Gallibacterium tail protein and an antibody Fv: working through the mutations one by one

The target is a tail protein from Gallibacterium, possibly just one domain of it.

Target: MTKVKTDNQKTVTLTTKIKRGENTITDIVINKPNVFALKGLKLVDVLNVDVDAITKLLPRVTSPALTEMEIKSLDIVDFTELATSVITFFIKPDQLETA

Starting Fv, HC then LC: VH: QVQLQQSGPGLVKPSGTLSLTCAVSGASTFLHSELSWVRQSPGRGLEWIGGILAGRLTFYSPSLKSRVTMSVDQPKNQFSLHLTSVTAADTAVYYCARWENSNEYWGQGTLVTVSS VL: DIQLTQSPSSLSVSVGDRVTITCRASQAIGDLLAWYQQKPGKAPKLLLYAADTLQSGVPSRFSGSGSGTDFTLTISSLQPEDFATYYCQHQYLIKFFGGGTKVEIK

Co-folded model of the target and the binder:
Amino acid sequence: MTKVKTDNQKTVTLTTKIKRGENTITDIVINKPNVFALKGLKLVDVLNVDVDAITKLLPRVTSPALTEMEIKSLDIVDFTELATSVITFFIKPDQLETA
Amino acid sequence: QVQLQQSGPGLVKPSGTLSLTCAVSGASTFLHSELSWVRQSPGRGLEWIGGILAGRLTFYSPSLKSRVTMSVDQPKNQFSLHLTSVTAADTAVYYCARWENSNEYWGQGTLVTVSS
Amino acid sequence: DIQLTQSPSSLSVSVGDRVTITCRASQAIGDLLAWYQQKPGKAPKLLLYAADTLQSGVPSRFSGSGSGTDFTLTISSLQPEDFATYYCQHQYLIKFFGGGTKVEIK
Repeated sequence: MTKVKTDNQKTVTLTTKIKRGENTITDIVINKPNVFALKGLKLVDVLNVDVDAITKLLPRVTSPALTEMEIKSLDIVDFTELATSVITFFIKPDQLETA
Repeated sequence: QVQLQQSGPGLVKPSGTLSLTCAVSGASTFLHSELSWVRQSPGRGLEWIGGILAGRLTFYSPSLKSRVTMSVDQPKNQFSLHLTSVTAADTAVYYCARWENSNEYWGQGTLVTVSS
Repeated sequence: DIQLTQSPSSLSVSVGDRVTITCRASQAIGDLLAWYQQKPGKAPKLLLYAADTLQSGVPSRFSGSGSGTDFTLTISSLQPEDFATYYCQHQYLIKFFGGGTKVEIK
């Protein structure tokens, strides 16, 4: 899965498409969260990939904006890719050690 | 109920490699959790070694970064710690831990002694 | 790197006393602070996270406060099972523990 990365955006291609009527959604753009995107959320929960926290955060930072129902129905691999892509906005480049 | 069981040798020679494994039961995936290792020297405080977030993103303590490797074995539901070039200063009780949904679970601890 | 300084390093106290332990961060960390209890020979036990959120199953006599750089753990009326060592931890992606505070029976 190839992601397009900029300072403020990352693109995730879903392995399982989301259907909205006749349309399908395959590519999700994730925008860097601002302070308002974190309203009502504990940062520690976001940083630890808490399912409830991520489910509330993703609608605020995705284009097209995903609904909570759509997020709850995601394949777990797609959910995790979206979540970790958001979390990489909180990392300084020299702190990340990929396996 | 989530449980963590540690395994690995309790004695390591200086300049060798410390290797520990943590087996997780009662949870089926690492994809929405943090898996970590923490150590405690005899009579001293706790030191965070590193963590693996969502089975994908790995972070290490800056003081240990050059000598530490952590990994997951998802099919075996296990994660591991390797610390190279050990000295007596690495003698400690080592704990694995899992954070999931604001709950934290710990292994039983393993005393590893670095001695010739 | 974040340094966490706990004070005091030890306390001698009696059952029923109000206990206050402080943790000071070398730079602002928001509310990203946890408190742990550890008894000899046992793994640490999470008491509080996000500075003031009580972990499920932890007695209400434990409370936390603070944000930024200065944090406090309070035990309102010490019980016999509360004699232990207490640690603060910065809960960012890279984590750091404080040096610990040993709470001993007087």

Nothing here was measured: the structures are models, and whether a mutation strengthens, weakens or preserves binding was also judged by computation.

1. The first variant is HC L53F, in CDR-H2 (numbering simply runs along each chain). The starting design is the reference, and its L53 packs against target residues N48, V49 and I87. If L53F is engineered into this binder, the target is predicted to find it a much looser partner, so the reference stays as it is. In the model, F53 leaves all of those residues and rests on L47 instead. HC L57 picks up I87, but LC L32 lets go of L47 and LC A50 lets go of K42. My inference is that the larger aromatic ring doesn't fit well in the space leucine fills.

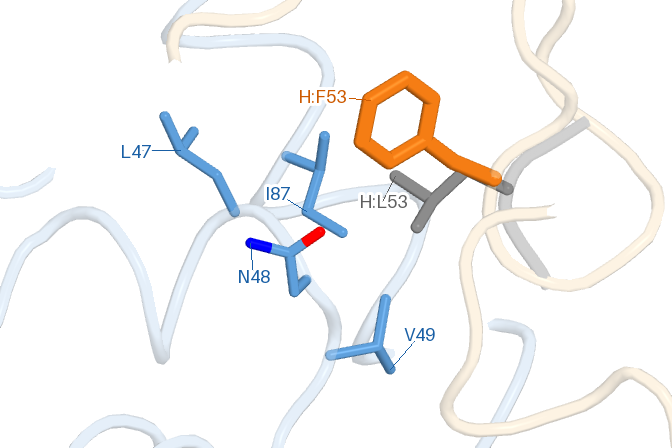
HC L53F with target residues L47, N48, V49 and I87; the old side chain is gray, the new one orange and the target blue. The close-ups each come from a single predicted structure, whose polar contacts are dashed; a bond that most other predictions lack is treated as absent in the text.

2. Next is HC L31Y/H32L, neighboring mutations in CDR-H1. In the reference, L31 packs on target I76 and T80 and its backbone hydrogen-bonds to T80, while H32 packs on V51. As a variant of the reference, L31Y/H32L is predicted to be a stronger binder of the target, and it becomes the new reference. Y31 now touches I76, V77 and T80, though the backbone hydrogen bond is gone. L32 reaches V51, I76 and F79. HC R56 also gains T84, while the light chain loses some contacts with K42 and F90. A likely reason is that leucine suits this greasy patch better than the more polar histidine, but the mutations came together, so neither can claim the gain.

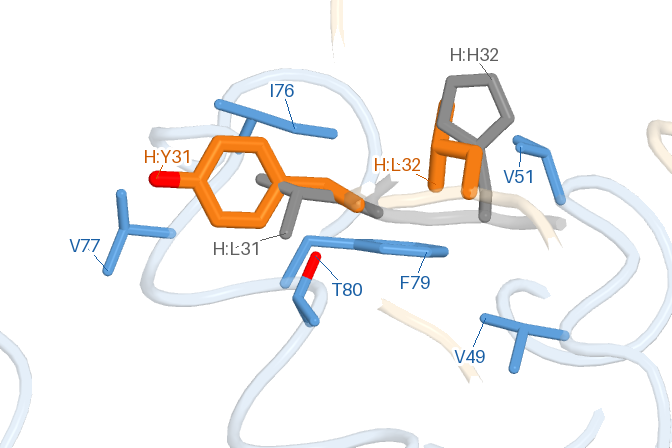
HC L31Y/H32L with target residues V49, V51, I76, V77, F79 and T80.

3. The next variant is HC T58I, in CDR-H2. T58 lies against target E97, packing on it and sharing a backbone-to-backbone hydrogen bond with it. For binding to the target, T58I is predicted to be beneficial, and it is carried forward into the reference. I58 keeps both interactions with E97 and adds packing on A99. Nearby, the backbone of HC R56 now hydrogen-bonds to the backbone of A99, and LC I94 packs on I91. This is a single mutation, so the predicted gain belongs to it. The probable reason is that isoleucine offers more greasy surface than threonine.

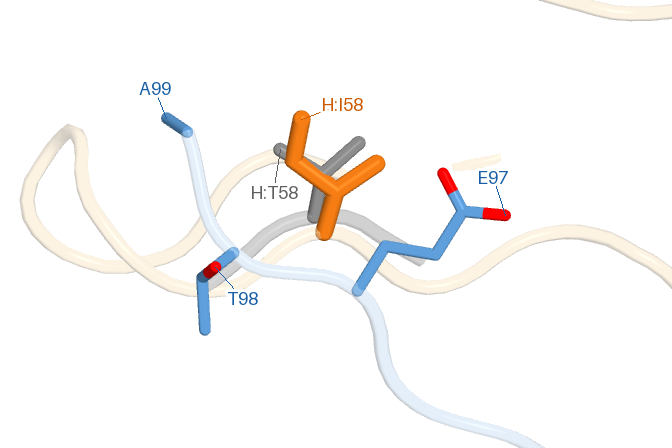
HC T58I with target residues E97, T98 and A99.

4. This variant pairs HC Y31H in CDR-H1 with LC L93R in CDR-L3. In the reference, Y31 packs on target I76, V77 and T80, and LC L93 packs on L47, I87 and I91. HC Y31H/LC L93R is likely a major setback by the computed ranking, and the reference doesn't change. H31 keeps I76 and T80 but loses V77. R93 gains hydrogen bonds to N48 and to the backbone of L47, yet gives up I87. HC L53 also loses N48, LC T53 loses its hydrogen bond to K42, and LC I94 loses I91. A charged arginine among greasy target residues is a plausible culprit, but this pair can't separate it from the histidine.

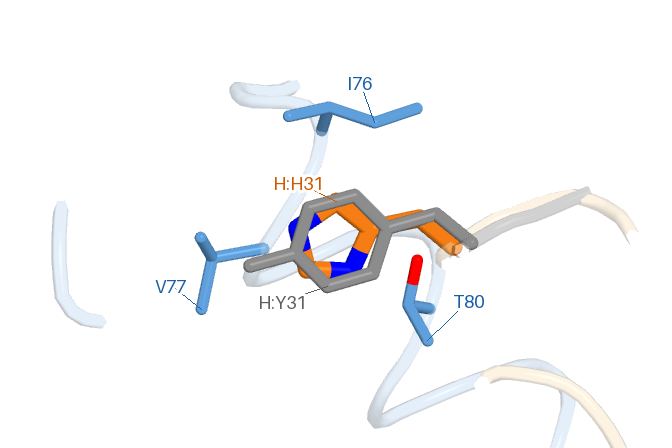
HC Y31H with target residues I76, V77 and T80.

5. Here the variant is HC A54S/W99Y, one mutation in CDR-H2 and one in CDR-H3. A54 only grazes target V49, T80 and T84, whereas W99 packs on N48. With A54S/W99Y in place, binding to the target is predicted to be about the same as for the reference, which is kept. The modelled contacts hardly move: S54 grazes the same residues and Y99 still packs on N48. That fits the chemistry, since a small side chain replaces a small one and an aromatic ring replaces another.

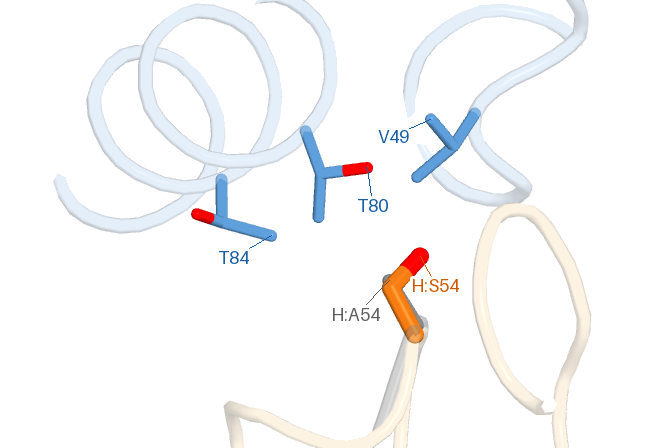
HC A54S with target residues V49, T80 and T84.

6. Next comes HC L53T/G55E, both in CDR-H2. L53 is the leucine packed on target N48, V49 and I87, and G55 does no more than skim A99. L53T/G55E — predicted call: much worse. The reference stands. The model can't place either new side chain with confidence, so there are no new contacts to read. Threonine is shorter and more polar than leucine, which probably costs greasy contact at position 53. Glutamate also brings in a negative charge, and the pair doesn't show how the loss divides between them.

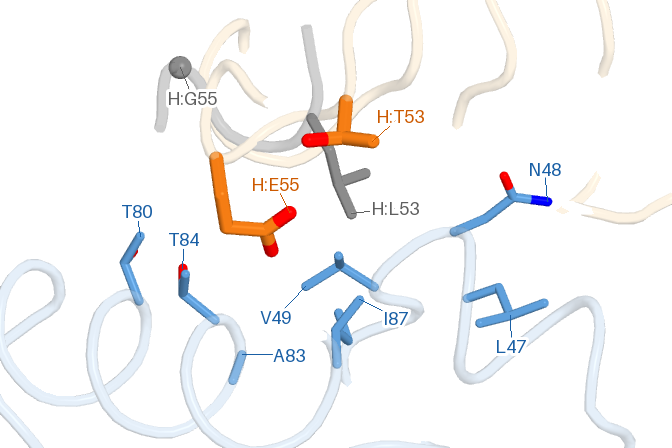
HC L53T/G55E with target residues L47, N48, V49, T80, A83, T84 and I87.

7. The variant is HC N101H, in CDR-H3. N101 sits at the margin of the interface, just brushing target D50. If N101H is engineered into this binder, the target is expected to find it an unchanged partner, and the reference is retained. H101 brushes V51 instead of D50. With so little contact on either side of the swap, there is probably not much here to win or lose.

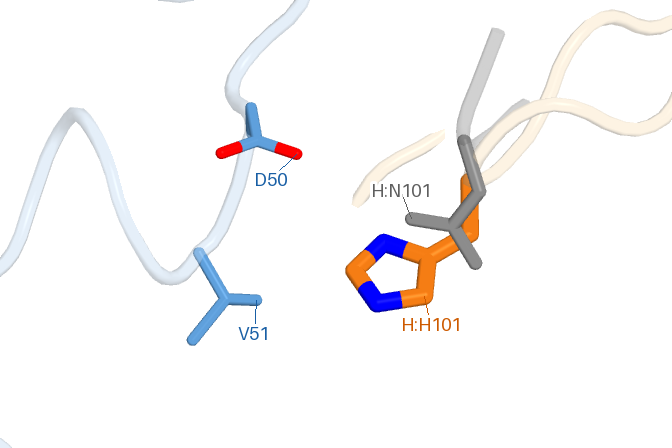
HC N101H with target residues D50 and V51.

8. This one combines HC F59N in CDR-H2 with LC L93I in CDR-L3. F59 packs on target I91 and L96, and LC L93 packs on L47, I87 and I91. As a variant of the reference, HC F59N/LC L93I is predicted to be a weaker binder of the target, and it is dropped. N59 merely skirts I91 and Q95. I93 holds on to L47 and I91 but loses I87, and LC I94 comes away from I91. Asparagine is polar and lacks the aromatic ring, so it is likely a poor stand-in beside I91 and L96. The LC mutation may contribute too.

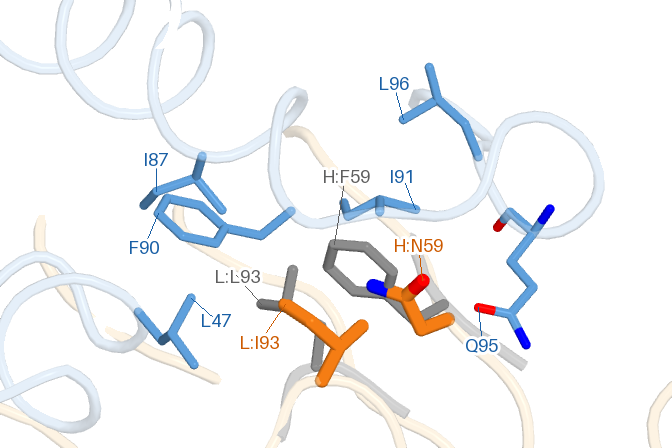
HC F59N and LC L93I with target residues L47, I87, F90, I91, Q95 and L96.

9. Now HC S102G, in CDR-H3. In the starting model S102 hydrogen-bonds to target D45, but in the current reference it is only loosely near that residue. For binding to the target, S102G is predicted to be neutral, and the reference stays put. G102 has no lasting contact with the target at all. The serine side chain was contributing little by this point, so removing it plausibly costs little.

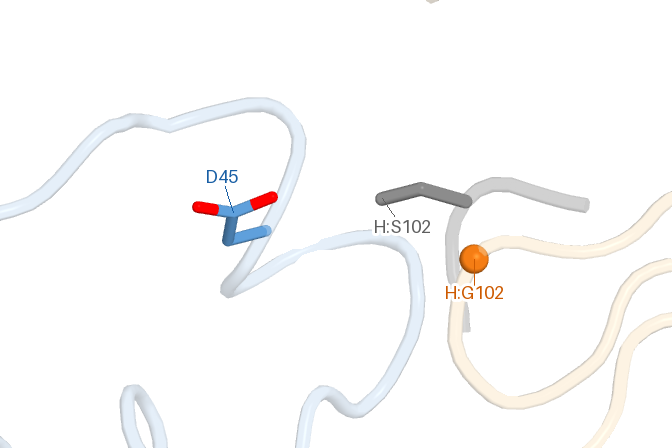
HC S102G with target residue D45.

10. The next variant is LC Y92I, in CDR-L3. Y92 does two jobs in the reference: it packs on target L47, and its side chain hydrogen-bonds to the backbone of F90. Y92I is likely a large setback, going by the computed ranking, and the reference is unchanged. I92 keeps no stable contact with the target. HC R56 trades its salt bridge with E81 for a hydrogen bond to T84, LC L93 loses I87, and LC I94 loses I91. This mutation stands alone, so the predicted loss is its own. Isoleucine is greasy but has no side-chain group that can hydrogen-bond, which probably explains part of it.

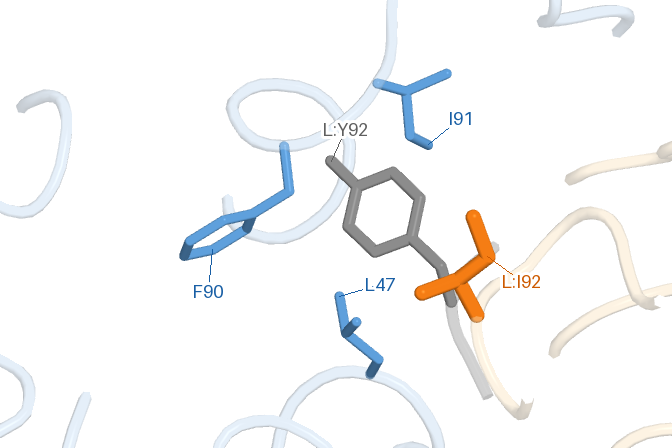
LC Y92I with target residues L47, F90 and I91.

11. The variant is HC E34Y/N103R, from CDR-H1 and CDR-H3. E34 just reaches the edge of target N48, and N103 has no stable contact with the target. With E34Y/N103R in place, binding to the target is predicted to be stronger than for the reference, so this variant takes over as the reference. The contacts don't explain why: Y34 is still only at the edge of N48, and R103 still has no stable contact. The pair removes a negative charge and adds a positive one, but whether that matters is open, as is each mutation's share.

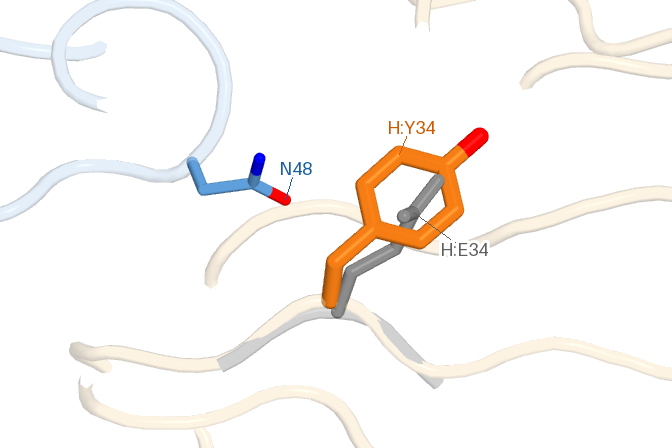
HC E34Y with target residue N48.

12. This variant is HC F59V with LC Y92V. F59 packs on target I91 and L96, while LC Y92 packs on L47 and hydrogen-bonds through its side chain to the backbone of F90. HC F59V/LC Y92V — predicted call: much worse. The reference holds. V59 only grazes I91, Q95 and L96. V92 stays on L47 but loses the hydrogen bond. HC Y60 gains one to E97, while HC L53 loses N48, LC L32 loses L47 and LC L93 loses I87. Valine can't replace the tyrosine's hydrogen bond, a likely factor, though the smaller side chain at HC 59 may also hurt.

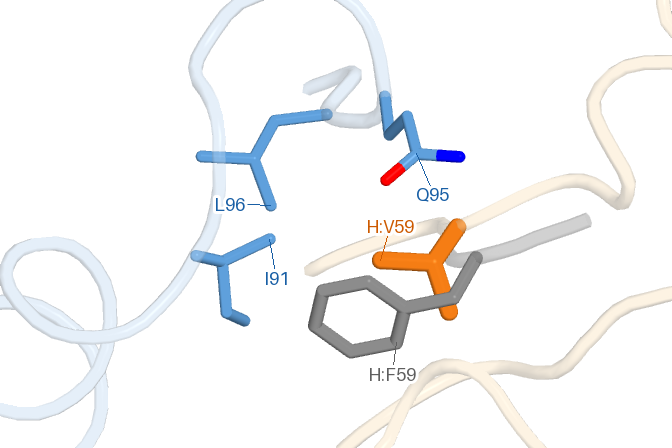
HC F59V with target residues I91, Q95 and L96.

13. Next is HC L53Y/I58S, both in CDR-H2. L53 packs on target N48, V49 and I87. I58 packs on E97 and A99 and shares a backbone-to-backbone hydrogen bond with E97. If L53Y/I58S is engineered into this binder, the target is predicted to find it a looser partner, and the reference remains. Y53 finds plenty to touch: it packs on L47, V49, T84 and I87 and hydrogen-bonds to the backbone of V46. S58, however, only skims E97, and its backbone hydrogen bond disappears. HC R56 loses its backbone link to A99, HC L57 loses T88, and HC F59 loses L96. Small, polar serine probably gives up the packing isoleucine supplied, but tyrosine at 53 may share the blame.

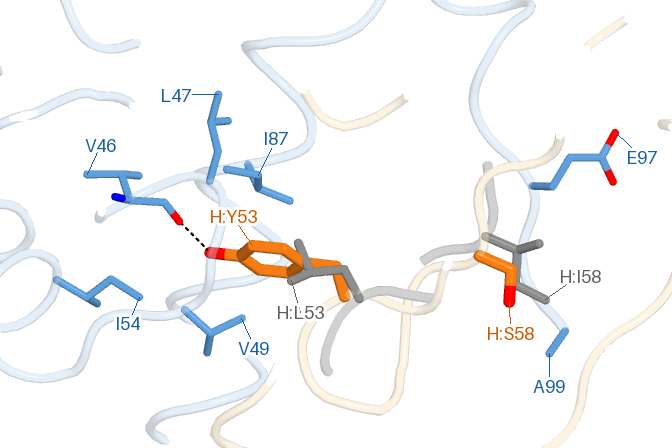
HC L53Y/I58S with target residues V46, L47, V49, I54, I87, E97 and A99.

14. HC L53F appears again, now on the current reference. L53 still packs on target N48, V49 and I87. As a variant of the reference, L53F is predicted to be a weaker binder of the target, and it isn't kept. This time F53 retains V49 and I87 and adds L47 and T84, losing only N48. HC A54 gains V49, and LC K95 gains a hydrogen bond to N48. HC L57 swaps T88 for L96, and LC I94 loses I91. The contact picture doesn't account for the loss. A phenylalanine too bulky for the site is a reasonable guess.

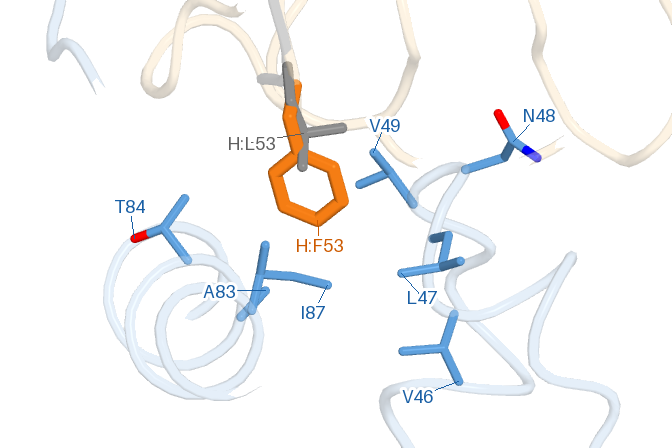
HC L53F with target residues V46, L47, N48, V49, A83, T84 and I87.

15. The variant is HC Y31I, in CDR-H1. Y31 packs on target I76, V77 and T80. For binding to the target, Y31I is predicted to be neutral, so the reference is kept. I31 only grazes T80, and HC L32 loses V51. Since the prediction holds steady despite the thinner contact, the tyrosine's packing probably adds little, and a greasy side chain seems to serve here too.

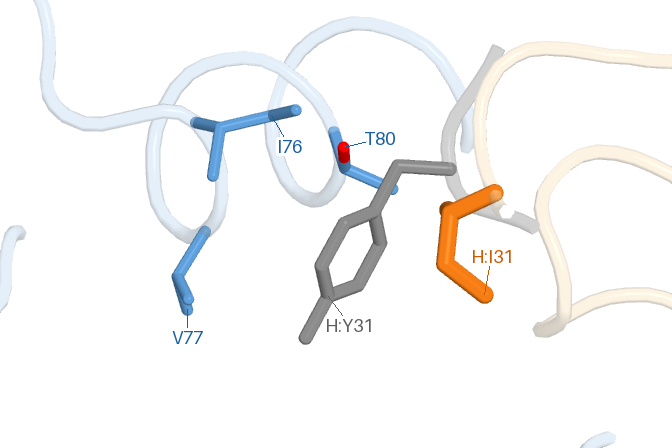
HC Y31I with target residues I76, V77 and T80.

The best design overall is therefore the reference from paragraph 11, carrying HC L31Y, H32L, E34Y, T58I and N103R. It is predicted to bind far better than the starting Fv.

Final Fv, HC then LC: VH: QVQLQQSGPGLVKPSGTLSLTCAVSGASTFYLSYLSWVRQSPGRGLEWIGGILAGRLIFYSPSLKSRVTMSVDQPKNQFSLHLTSVTAADTAVYYCARWENSREYWGQGTLVTVSS VL: DIQLTQSPSSLSVSVGDRVTITCRASQAIGDLLAWYQQKPGKAPKLLLYAADTLQSGVPSRFSGSGSGTDFTLTISSLQPEDFATYYCQHQYLIKFFGGGTKVEIK

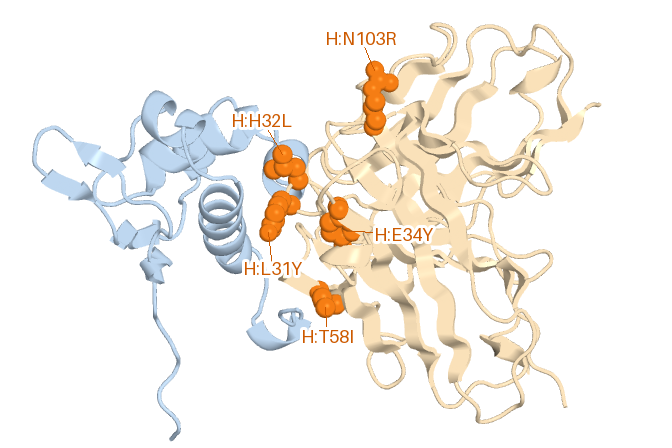
The whole final complex, with the target pale blue, the binder pale orange, and the side chains that differ from the start as orange spheres.

What does this target want from a binder? The modelled site is largely greasy, with L47, V51, I76, F79, I87 and I91 at its heart and charged residues such as E81 and E97 among them. The predictions favor leucine at HC 53: phenylalanine is predicted to lose both times it is tried alone, and tyrosine and threonine lose in pairs. They favor tyrosine at LC 92, where isoleucine alone is costly and valine loses in a pair, so greasiness by itself doesn't seem to be enough. At HC 58 they favor isoleucine over threonine, and the pair containing serine points the same way.

Other lessons are softer. Phenylalanine at HC 59 and leucine at LC 93 look worth keeping, but they are only ever changed alongside another mutation. Leucine at HC 32 arrives with a predicted gain it shares with Y31. Since isoleucine does equally well at 31, the leucine may matter more, though that isn't isolated. HC E34Y/N103R is favored as a pair, for reasons the contacts don't reveal. HC R56, with its salt bridge to E81, and HC L57 look useful in the model but are never tested.

Things to avoid, on these predictions, are extra bulk or polarity at HC 53 and loss of the tyrosine at LC 92. Be wary too of a charge at LC 93 or HC 55, although neither is tested alone. HC 101 and 102 tolerate the changes tried, as does the HC 54/99 pair, so they look like freer places to adjust other properties.